The target is a LIM zinc-binding domain-containing protein from unclassified Erysipelotrichaceae.

Target sequence: MAKKIKTTNGWIAYMLNEKEILKLKEVHCFGSVCDSCNNHLTKGYYVPILNHCMCEHCFMDWEKISRYCERDVKYEQQNIKWFESWLVYLGNENRYNTR

Starting minibinder sequence: NPEEEFMRGKYAEAKRFFEELRKALKGNEEAVKLLNSLIKLAEQLQKGSTPAVQDYFIFRMKKLKKYVGDTAPDEFIKRLERHLNFFAEYRANQ

Folding the sequences together gives this model.
Amino acid sequence: MAKKIKTTNGWIAYMLNEKEILKLKEVHCFGSVCDSCNNHLTKGYYVPILNHCMCEHCFMDWEKISRYCERDVKYEQQNIKWFESWLVYLGNENRYNTR
Amino acid sequence: NPEEEFMRGKYAEAKRFFEELRKALKGNEEAVKLLNSLIKLAEQLQKGSTPAVQDYFIFRMKKLKKYVGDTAPDEFIKRLERHLNFFAEYRANQ
């Protein structure tokens, strides 16, 4: 399951391992490349405020320059809800497969 | 909303510029990667301009300028600077 974290500037992010990225690609949620550098993505971060999947390097670069803005919180929350609905779906799919 | 339509056009102009620059720099893999990122950001901003995404877009354009400033043709650098200055000023006035 993706690990939900909070960045130092107050934004939410999700740490994703390779298995999770592949599952999200299969459902067309994201491709398997970093949205910032286009390198192949084996593990990384989903960043709701950007609606990006990012490799660790790009995520760290973004985190250093990011600024928290209350006007964007609604957009971030929309993307969080959308992404978490995919995580619930993929988790429930696994449960049904083991029943 | 006229402001949203105006900005949508500005992001579309920037996207077309990045596509042109990508062709001009096709042998430079790192520049192409940066330009692909900028094209995606411009497409995203056309759908809705958010301050956080604007800040990241501006950051990535500054990175591109620094990376290619010595090697890209002067006319492309001037155009990049025009786009960068426009978006930076627009963001600063919000």
């Amino acid at each position: 399951m993706a690990k939900k974290i909070k960045t130092t500037n107050g934004w939410i992010a999700y740490m994703l391992n390779e298995k999770e990225i592949l599952k999200l690609k299969e459902v067309h949620c994201f491709g398997s490349v970093c949205d910032s550098c286009n390198n192949h993505l084996t593990k990384g971060y989903y960043v709701p405020i950007l609606n990006h999947c990012m490799c660790e390097h790009c995520f760290m670069d973004w985190e250093k320059i990011s600024r928290y803005c209350e006007r964007d919180v609604k957009y971030e929350q929309q993307n969080i809800k959308w992404f978490e609905s995919w995580l619930v779906y993929l988790g429930n799919e696994n449960r049904y497969n083991t029943r | 909303n006229p402001e949203e339509e105006f900005m949508r056009g500005k992001y579309a102009e920037a996207k077309r510029f990045f596509e042109e620059l990508r062709k001009a720099l096709k042998g430079n893999e790192e520049a192409v990667k940066l330009l692909n990122s900028l094209i995606k950001l411009a497409e995203q901003l056309q759908k809705g301009s958010t301050p956080a995404v604007q800040d990241y877009f501006i950051f990535r354009m500054k990175k591109l300028k620094k990376y290619v400033g010595d090697t890209a043709p002067d006319e492309f650098i001037k155009r990049l600077e025009r786009h960068l200055n426009f978006f930076a000023e627009y963001r600063a006035n919000q």

None of these binders has been made or tested, and all structures and binding effects are computed predictions.

## Round 1

The binder mutations K40→N and D55→K replace residues that form salt bridges with target D35 and R67, respectively. The variant's predicted affinity decreases, and the starting design remains the running best. No reliable bound structure emerges, but the likely cost is the loss of both charge pairs, with a lysine now facing a positive arginine.

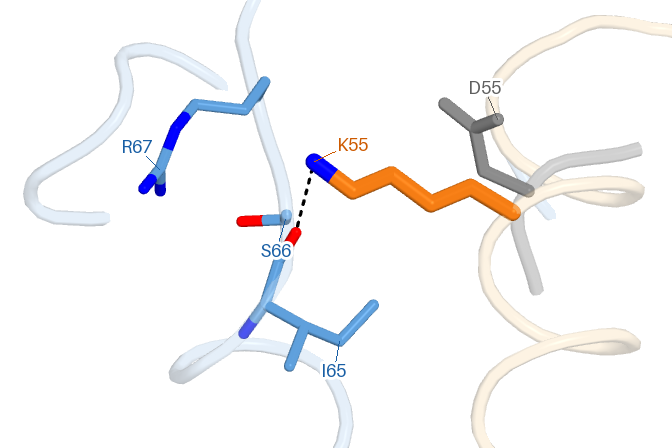
Binder D55→K near target I65, S66 and R67, with the old side chain in gray, the new one in orange and target residues in blue. Throughout, dashed lines are the polar contacts of just the one model drawn; the text goes by what most predictions agree on, which may be fewer bonds.

## Round 2

D55→A removes the binder's partner for target R67, and R60→Y replaces an arginine that hydrogen bonds to the backbone of target S36. Judged against the running best, the pair confers diminished predicted binding. The variant cannot be placed with confidence. Alanine cannot form a salt bridge, and a rigid tyrosine may substitute poorly for the flexible arginine.

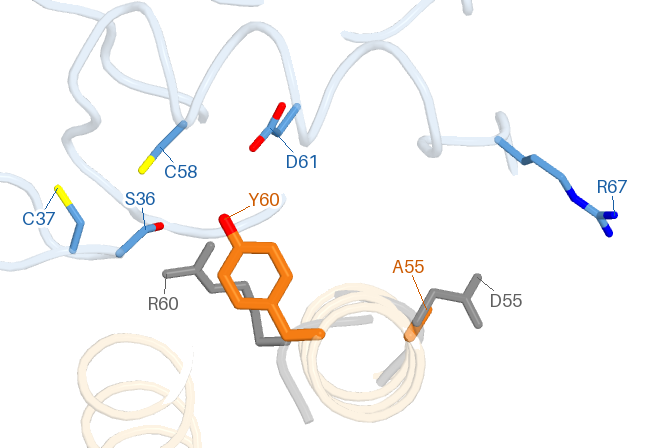
Binder R60→Y and D55→A with target S36, D61 and R67.

## Round 3

K33→E alters a binder lysine that touches target C37 and hydrogen bonds to N39, while K63→Y alters one paired with target D61. The modeled combination appears to impair binding. Its contacts are uncertain, but removing positive charge may be unfavorable beside a target surface bearing D35 and D61.

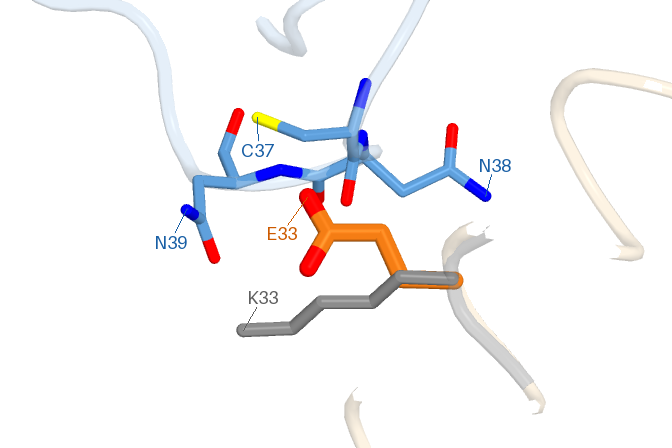
Binder K33→E, superimposed on the earlier design's pose, with target C37, N38 and N39.

## Round 4

G48→L adds a side chain at a binder loop position with no stable target contact, and F59→H replaces a ring resting on target I65. Predicted affinity increases greatly, and this variant becomes the running best.

Binder L48 lies against target Y75. H59 retains the I65 contact while touching and hydrogen bonding to target D61, which also gains a salbridge-forming partner in binder R60. Leucine probably buries nonpolar surface, and histidine seems suited to a site that is part hydrophobic and part acidic. Their contributions cannot be separated.

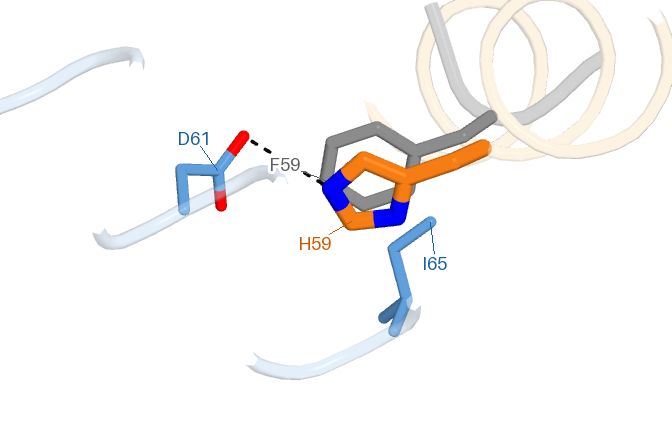
Binder F59→H with target D61 and I65.

## Round 5

Q44→F replaces a binder glutamine that hydrogen bonds to target H52 and the backbone of L50, and L48→I reshapes the residue on target Y75. Relative to the running best, the mutations are predicted to weaken binding. F44 and I48 both contact Y75, and binder A52 reaches target W11, but binder Y56 loses contact with target H52. The added nonpolar contact apparently does not repay the lost hydrogen bonds.

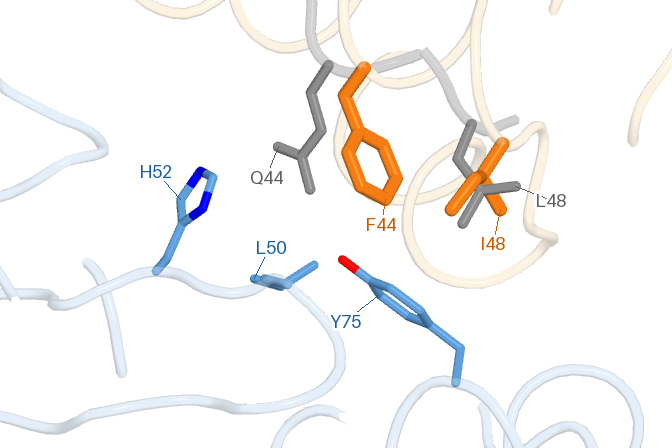
Binder Q44→F and L48→I with target L50, H52 and Y75.

## Round 6

Q44→S shortens the binder's link to target L50 and H52, and Q94→W replaces the terminal residue, which hydrogen bonds to target R71. In the model, this pair appears to impair binding severely. S44 only grazes L50, and W94 rests on R71 without a hydrogen bond. Binder L41 gains packing on target H52 as Y56 loses it. Serine is probably too short to reproduce the glutamine's bonds.

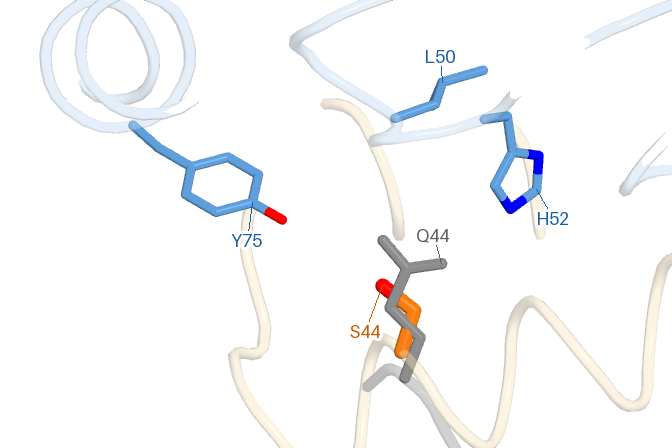
Binder Q44→S with target L50, H52 and Y75.

## Round 7

K33→T changes a binder residue now in marginal contact with target S36, C37 and N39, and R91→D reverses a positive charge close to target R67. Computed affinity is roughly maintained, and neither mutation is carried forward. T33 contacts C37, and D91 forms a salt bridge with R67. These gains may be offset elsewhere, since binder S37 loses its hydrogen bond to target S36 and binder R60 its salt bridge to target D61.

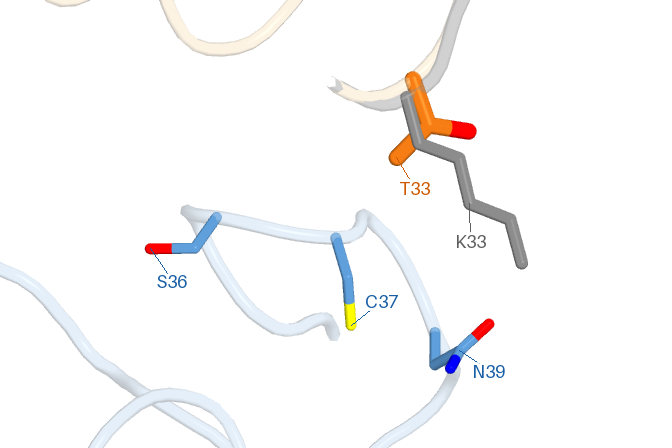
Binder K33→T with target S36, C37 and N39.

## Round 8

Q44→Y replaces the binder amide bonded to target L50 and H52, and P51→E replaces a proline lying against target C69 and D72. Compared with the running best, the pair confers weaker predicted binding. Y44 makes only glancing contacts. E51 still touches C69 and forms a salt bridge with target R71 and a backbone hydrogen bond to D72, but its carboxylate also sits near that aspartate. Repulsion and the missing glutamine bonds plausibly outweigh the gains.

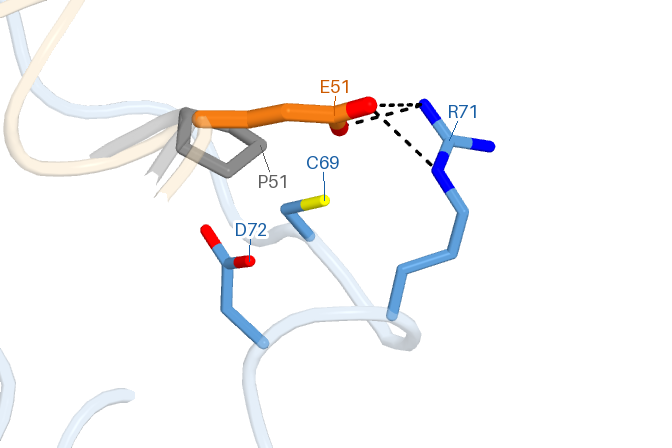
Binder P51→E with target C69, R71 and D72.

## Round 9

Q44→N shortens the binder side chain that reaches target L50 and H52. Y56→Q removes a ring that hydrogen bonds to target S36 and nestles among L50, H52, M54 and W62. Modeled together, they appear to impair binding greatly. No dependable pose is available, but glutamine is unlikely to fill the tyrosine's largely hydrophobic site, and asparagine may fall short of its partners.

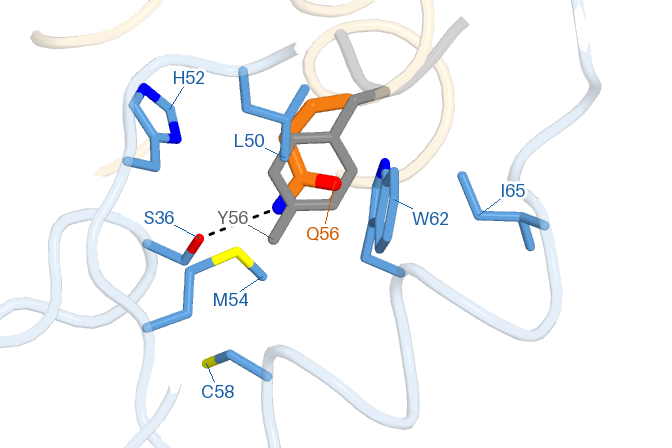
Binder Y56→Q with target S36, L50, H52, M54 and W62.

## Round 10

K40→R changes a binder lysine that only brushes target D35 and N38, and H59→W enlarges the ring that touches target I65 and hydrogen bonds to D61. The variant's predicted affinity falls sharply. R40 hydrogen bonds to the D35 backbone. W59 still contacts D61 and I65, but the hydrogen bond is gone, as is the salt bridge from binder R60. Disruption of the polar contacts around D61 is the likely cause.

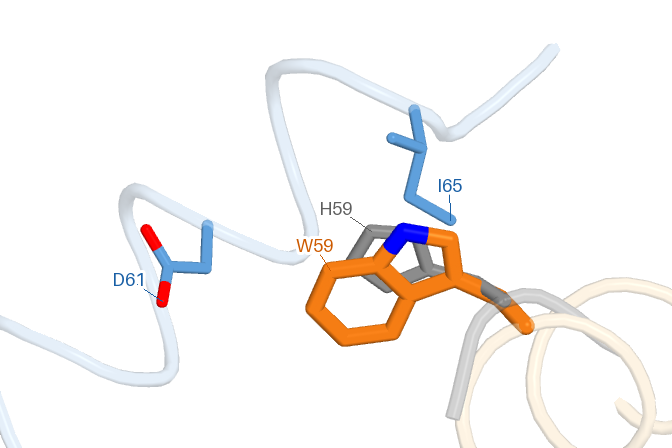
Binder H59→W with target D61 and I65.

## Round 11

K40→L and L41→P alter neighbors in the binder's second helix, the first lightly touching target D35 and N38 and the second H52. Against the running best, they confer much weaker computed binding. L40 contacts D35 and H52, while P41 has no persistent partner. Binder Y56 and H59 lose packing on target M54 and D61, respectively. Proline lacks a backbone hydrogen bond donor and may distort the helix, shifting more distant contacts.

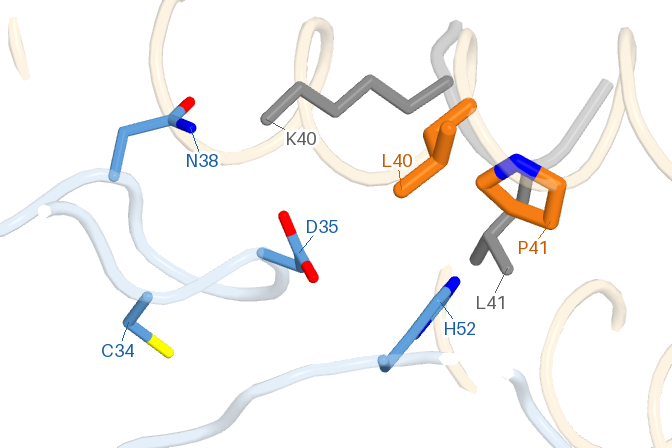
Binder K40→L and L41→P with target D35, N38 and H52.

## Round 12

S37→L replaces a binder serine hydrogen bonded to the backbone of target S36, and T50→N changes a loop residue resting on target Y75. The modeled pair appears to enhance binding, and both mutations enter the running best.

L37 lies against S36, N50 hydrogen bonds to target D72, and binder K40 gains a bond to the backbone of target D35. These contacts seem to outweigh the loss of the S37 and R60 bonds to the target's S36 backbone and of some packing by binder V53 and Y56. Neither mutation can be credited alone.

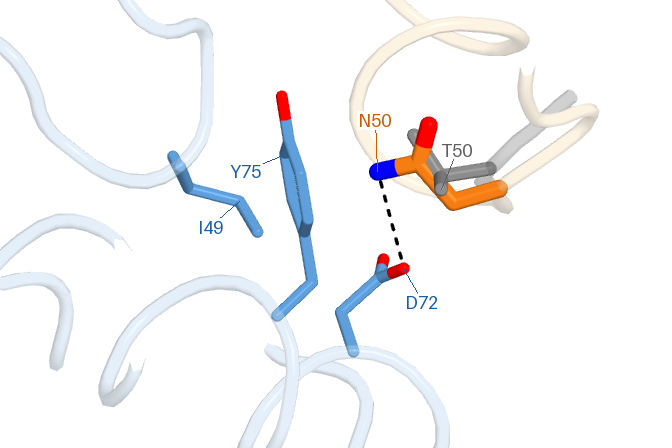
Binder T50→N with target I49, D72 and Y75.

## Round 13

Q44→R lengthens the binder residue bonded to target L50 and H52, and S49→T changes a loop residue that skims target R71. Predicted affinity decreases markedly. R44 keeps the L50 backbone bond but exchanges H52 for target Y75, and T49 makes no lasting contact. Binder Y56 also loses contact with target M54. The result suggests that a backbone bond alone does not reproduce the glutamine's fit.

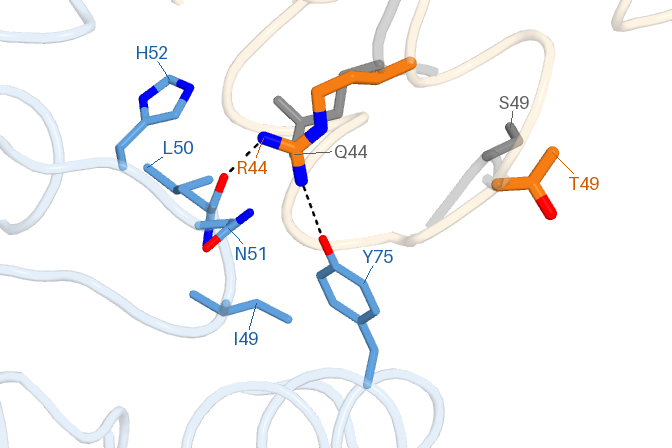
Binder Q44→R and S49→T with target L50, H52 and Y75.

## Round 14

L41→A trims a binder residue in slight contact with target H52, and K63→E reverses a charge paired with target D61. Judged against the running best, the mutations confer greatly diminished predicted binding. The bound arrangement is unresolved. Glutamate would probably repel D61, and the smaller alanine may loosen the binder's own packing.

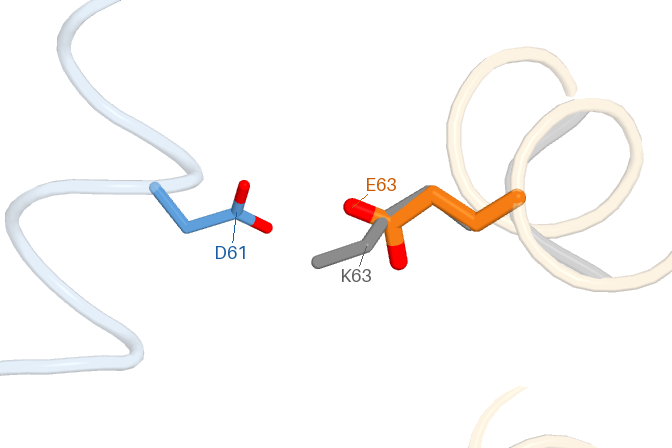
Binder K63→E, superimposed on the earlier design's pose, with target D61.

## Round 15

P51→L replaces the binder proline against target C69, R71 and D72, and E75→V changes a fourth-helix residue with no stable target contact. As modeled, the combination appears to enhance binding, and it becomes the running best.

L51 contacts C69 and R71, and its backbone hydrogen bonds to D72, although binder N50 loses its own bond to that residue. Binder V75 still has no steady partner. Leucine may help by supplying the backbone NH that proline lacks without the negative charge of the earlier glutamate, but an indirect contribution from valine cannot be excluded.

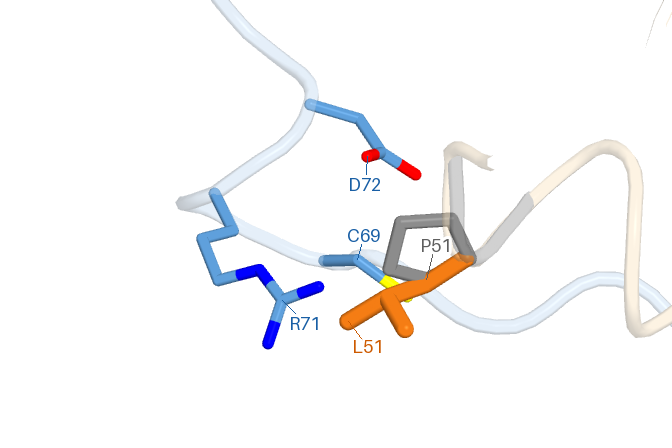
Binder P51→L with target C69, R71 and D72.

## Round 16

Q44→T and D55→A replace the binder's hydrogen bond partner for target L50 and H52 and its salt bridge partner for R67. The variant's expected affinity drops steeply. The model yields no trustworthy complex. Threonine probably lacks the necessary reach, and alanine offers R67 no countercharge.

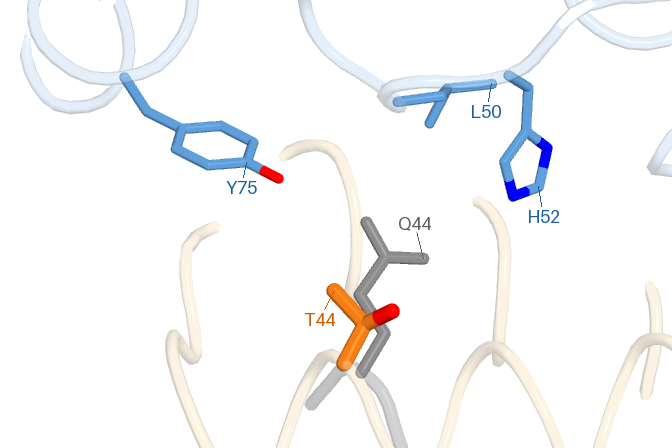
Binder Q44→T with target L50, H52 and Y75.

## Round 17

L37→N changes the binder residue lying on target S36, and H59→I replaces the histidine that engages target D61 and I65. Relative to the running best, predicted binding is much diminished. N37 and I59 retain contact with S36 and I65, respectively, but D61 loses its bonds to binder positions 59 and 60, and binder K40 loses its bond to the target's D35 backbone. As with tryptophan, packing alone seems insufficient at position 59.

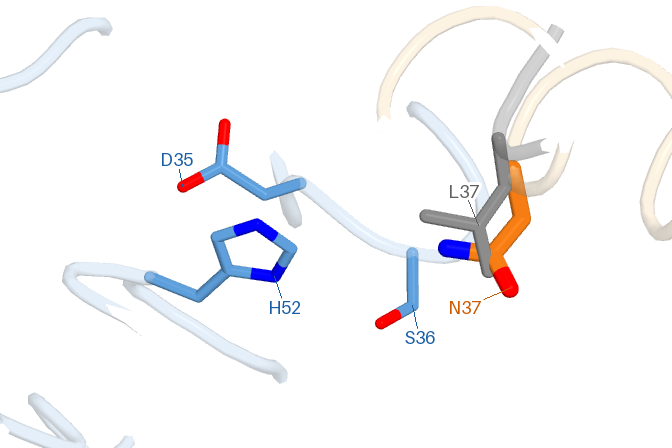
Binder L37→N with target D35, S36 and H52.

## Round 18

L48→I alters the binder's contact with target Y75, and R91→Q removes a positive charge near target R67. In the model, the pair appears to impair binding strongly. I48 still touches Y75, and Q91 hydrogen bonds to R67, so the local contacts do not explain the result. A shift in the interface may be responsible, because binder H59 disengages from target D61 and binder K33 loses its bond to target N39.

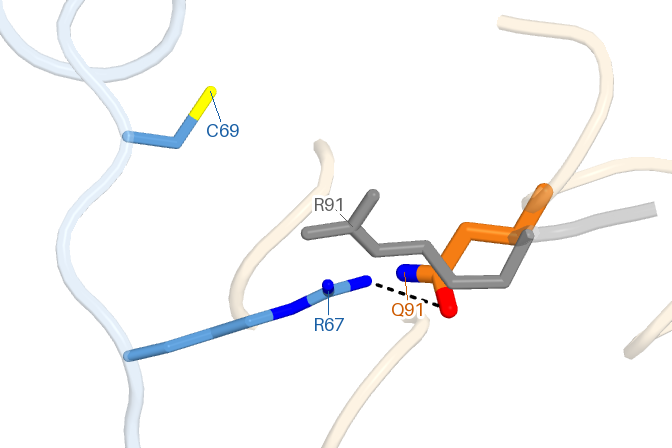
Binder R91→Q with target R67 and C69.

## Round 19

Q44→K replaces the binder amide linked to target L50 and H52, and L51→P restores proline where leucine contacts target C69, R71 and D72. Computed affinity decreases substantially. No well-defined pose results, but proline cannot donate the backbone bond to D72, and lysine is unlikely to match the amide's hydrogen bonding.

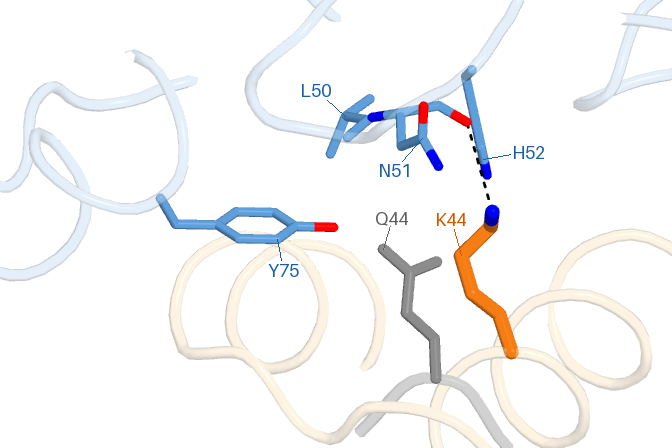
Binder Q44→K with target L50, N51, H52 and Y75.

## Final design and target preferences

The best design overall comes from round 15. It carries S37→L, G48→L, T50→N, P51→L, F59→H and E75→V, has a confidently modeled interface, and is predicted to bind far better than the starting design.

Final sequence: NPEEEFMRGKYAEAKRFFEELRKALKGNEEAVKLLNLLIKLAEQLQKLSNLAVQDYFIHRMKKLKKYVGDTAPDVFIKRLERHLNFFAEYRANQ

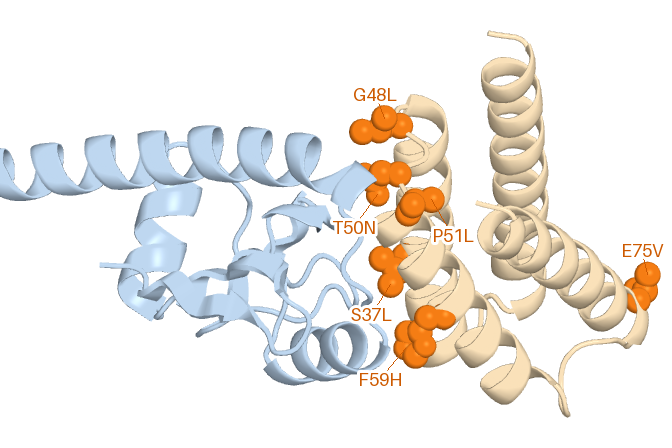
The final complex, with the target in pale blue, the binder in pale orange and side chains that differ from the start as orange spheres.

Because mutations come in pairs, preferences at single positions are inferences. At the center of the interface, the predictions favor glutamine at binder position 44, bonded to target H52 and the L50 backbone, and tyrosine at 56, bonded to target S36 and set against L50, M54 and W62. They also favor complementary polar groups: binder H59, R60 and K63 around target D61, binder D55 opposite target R67, and binder K40 opposite target D35.

Around this center, the favored design has leucines at 37, 48 and 51, covering target S36, Y75 and the C69/R71 patch, respectively. Binder N50 lies against target D72, which accepts backbone hydrogen bonds from binder L51 and A52.

The predictions disfavor every tested replacement of binder Q44, loss of the Y56 ring, removal or reversal of the charges at 55 and 63, hydrophobic replacements for H59, isoleucine at 48, and proline at 41 or 51. A new local contact is often not enough to improve predicted binding when the bonds to target H52 or D61 are lost.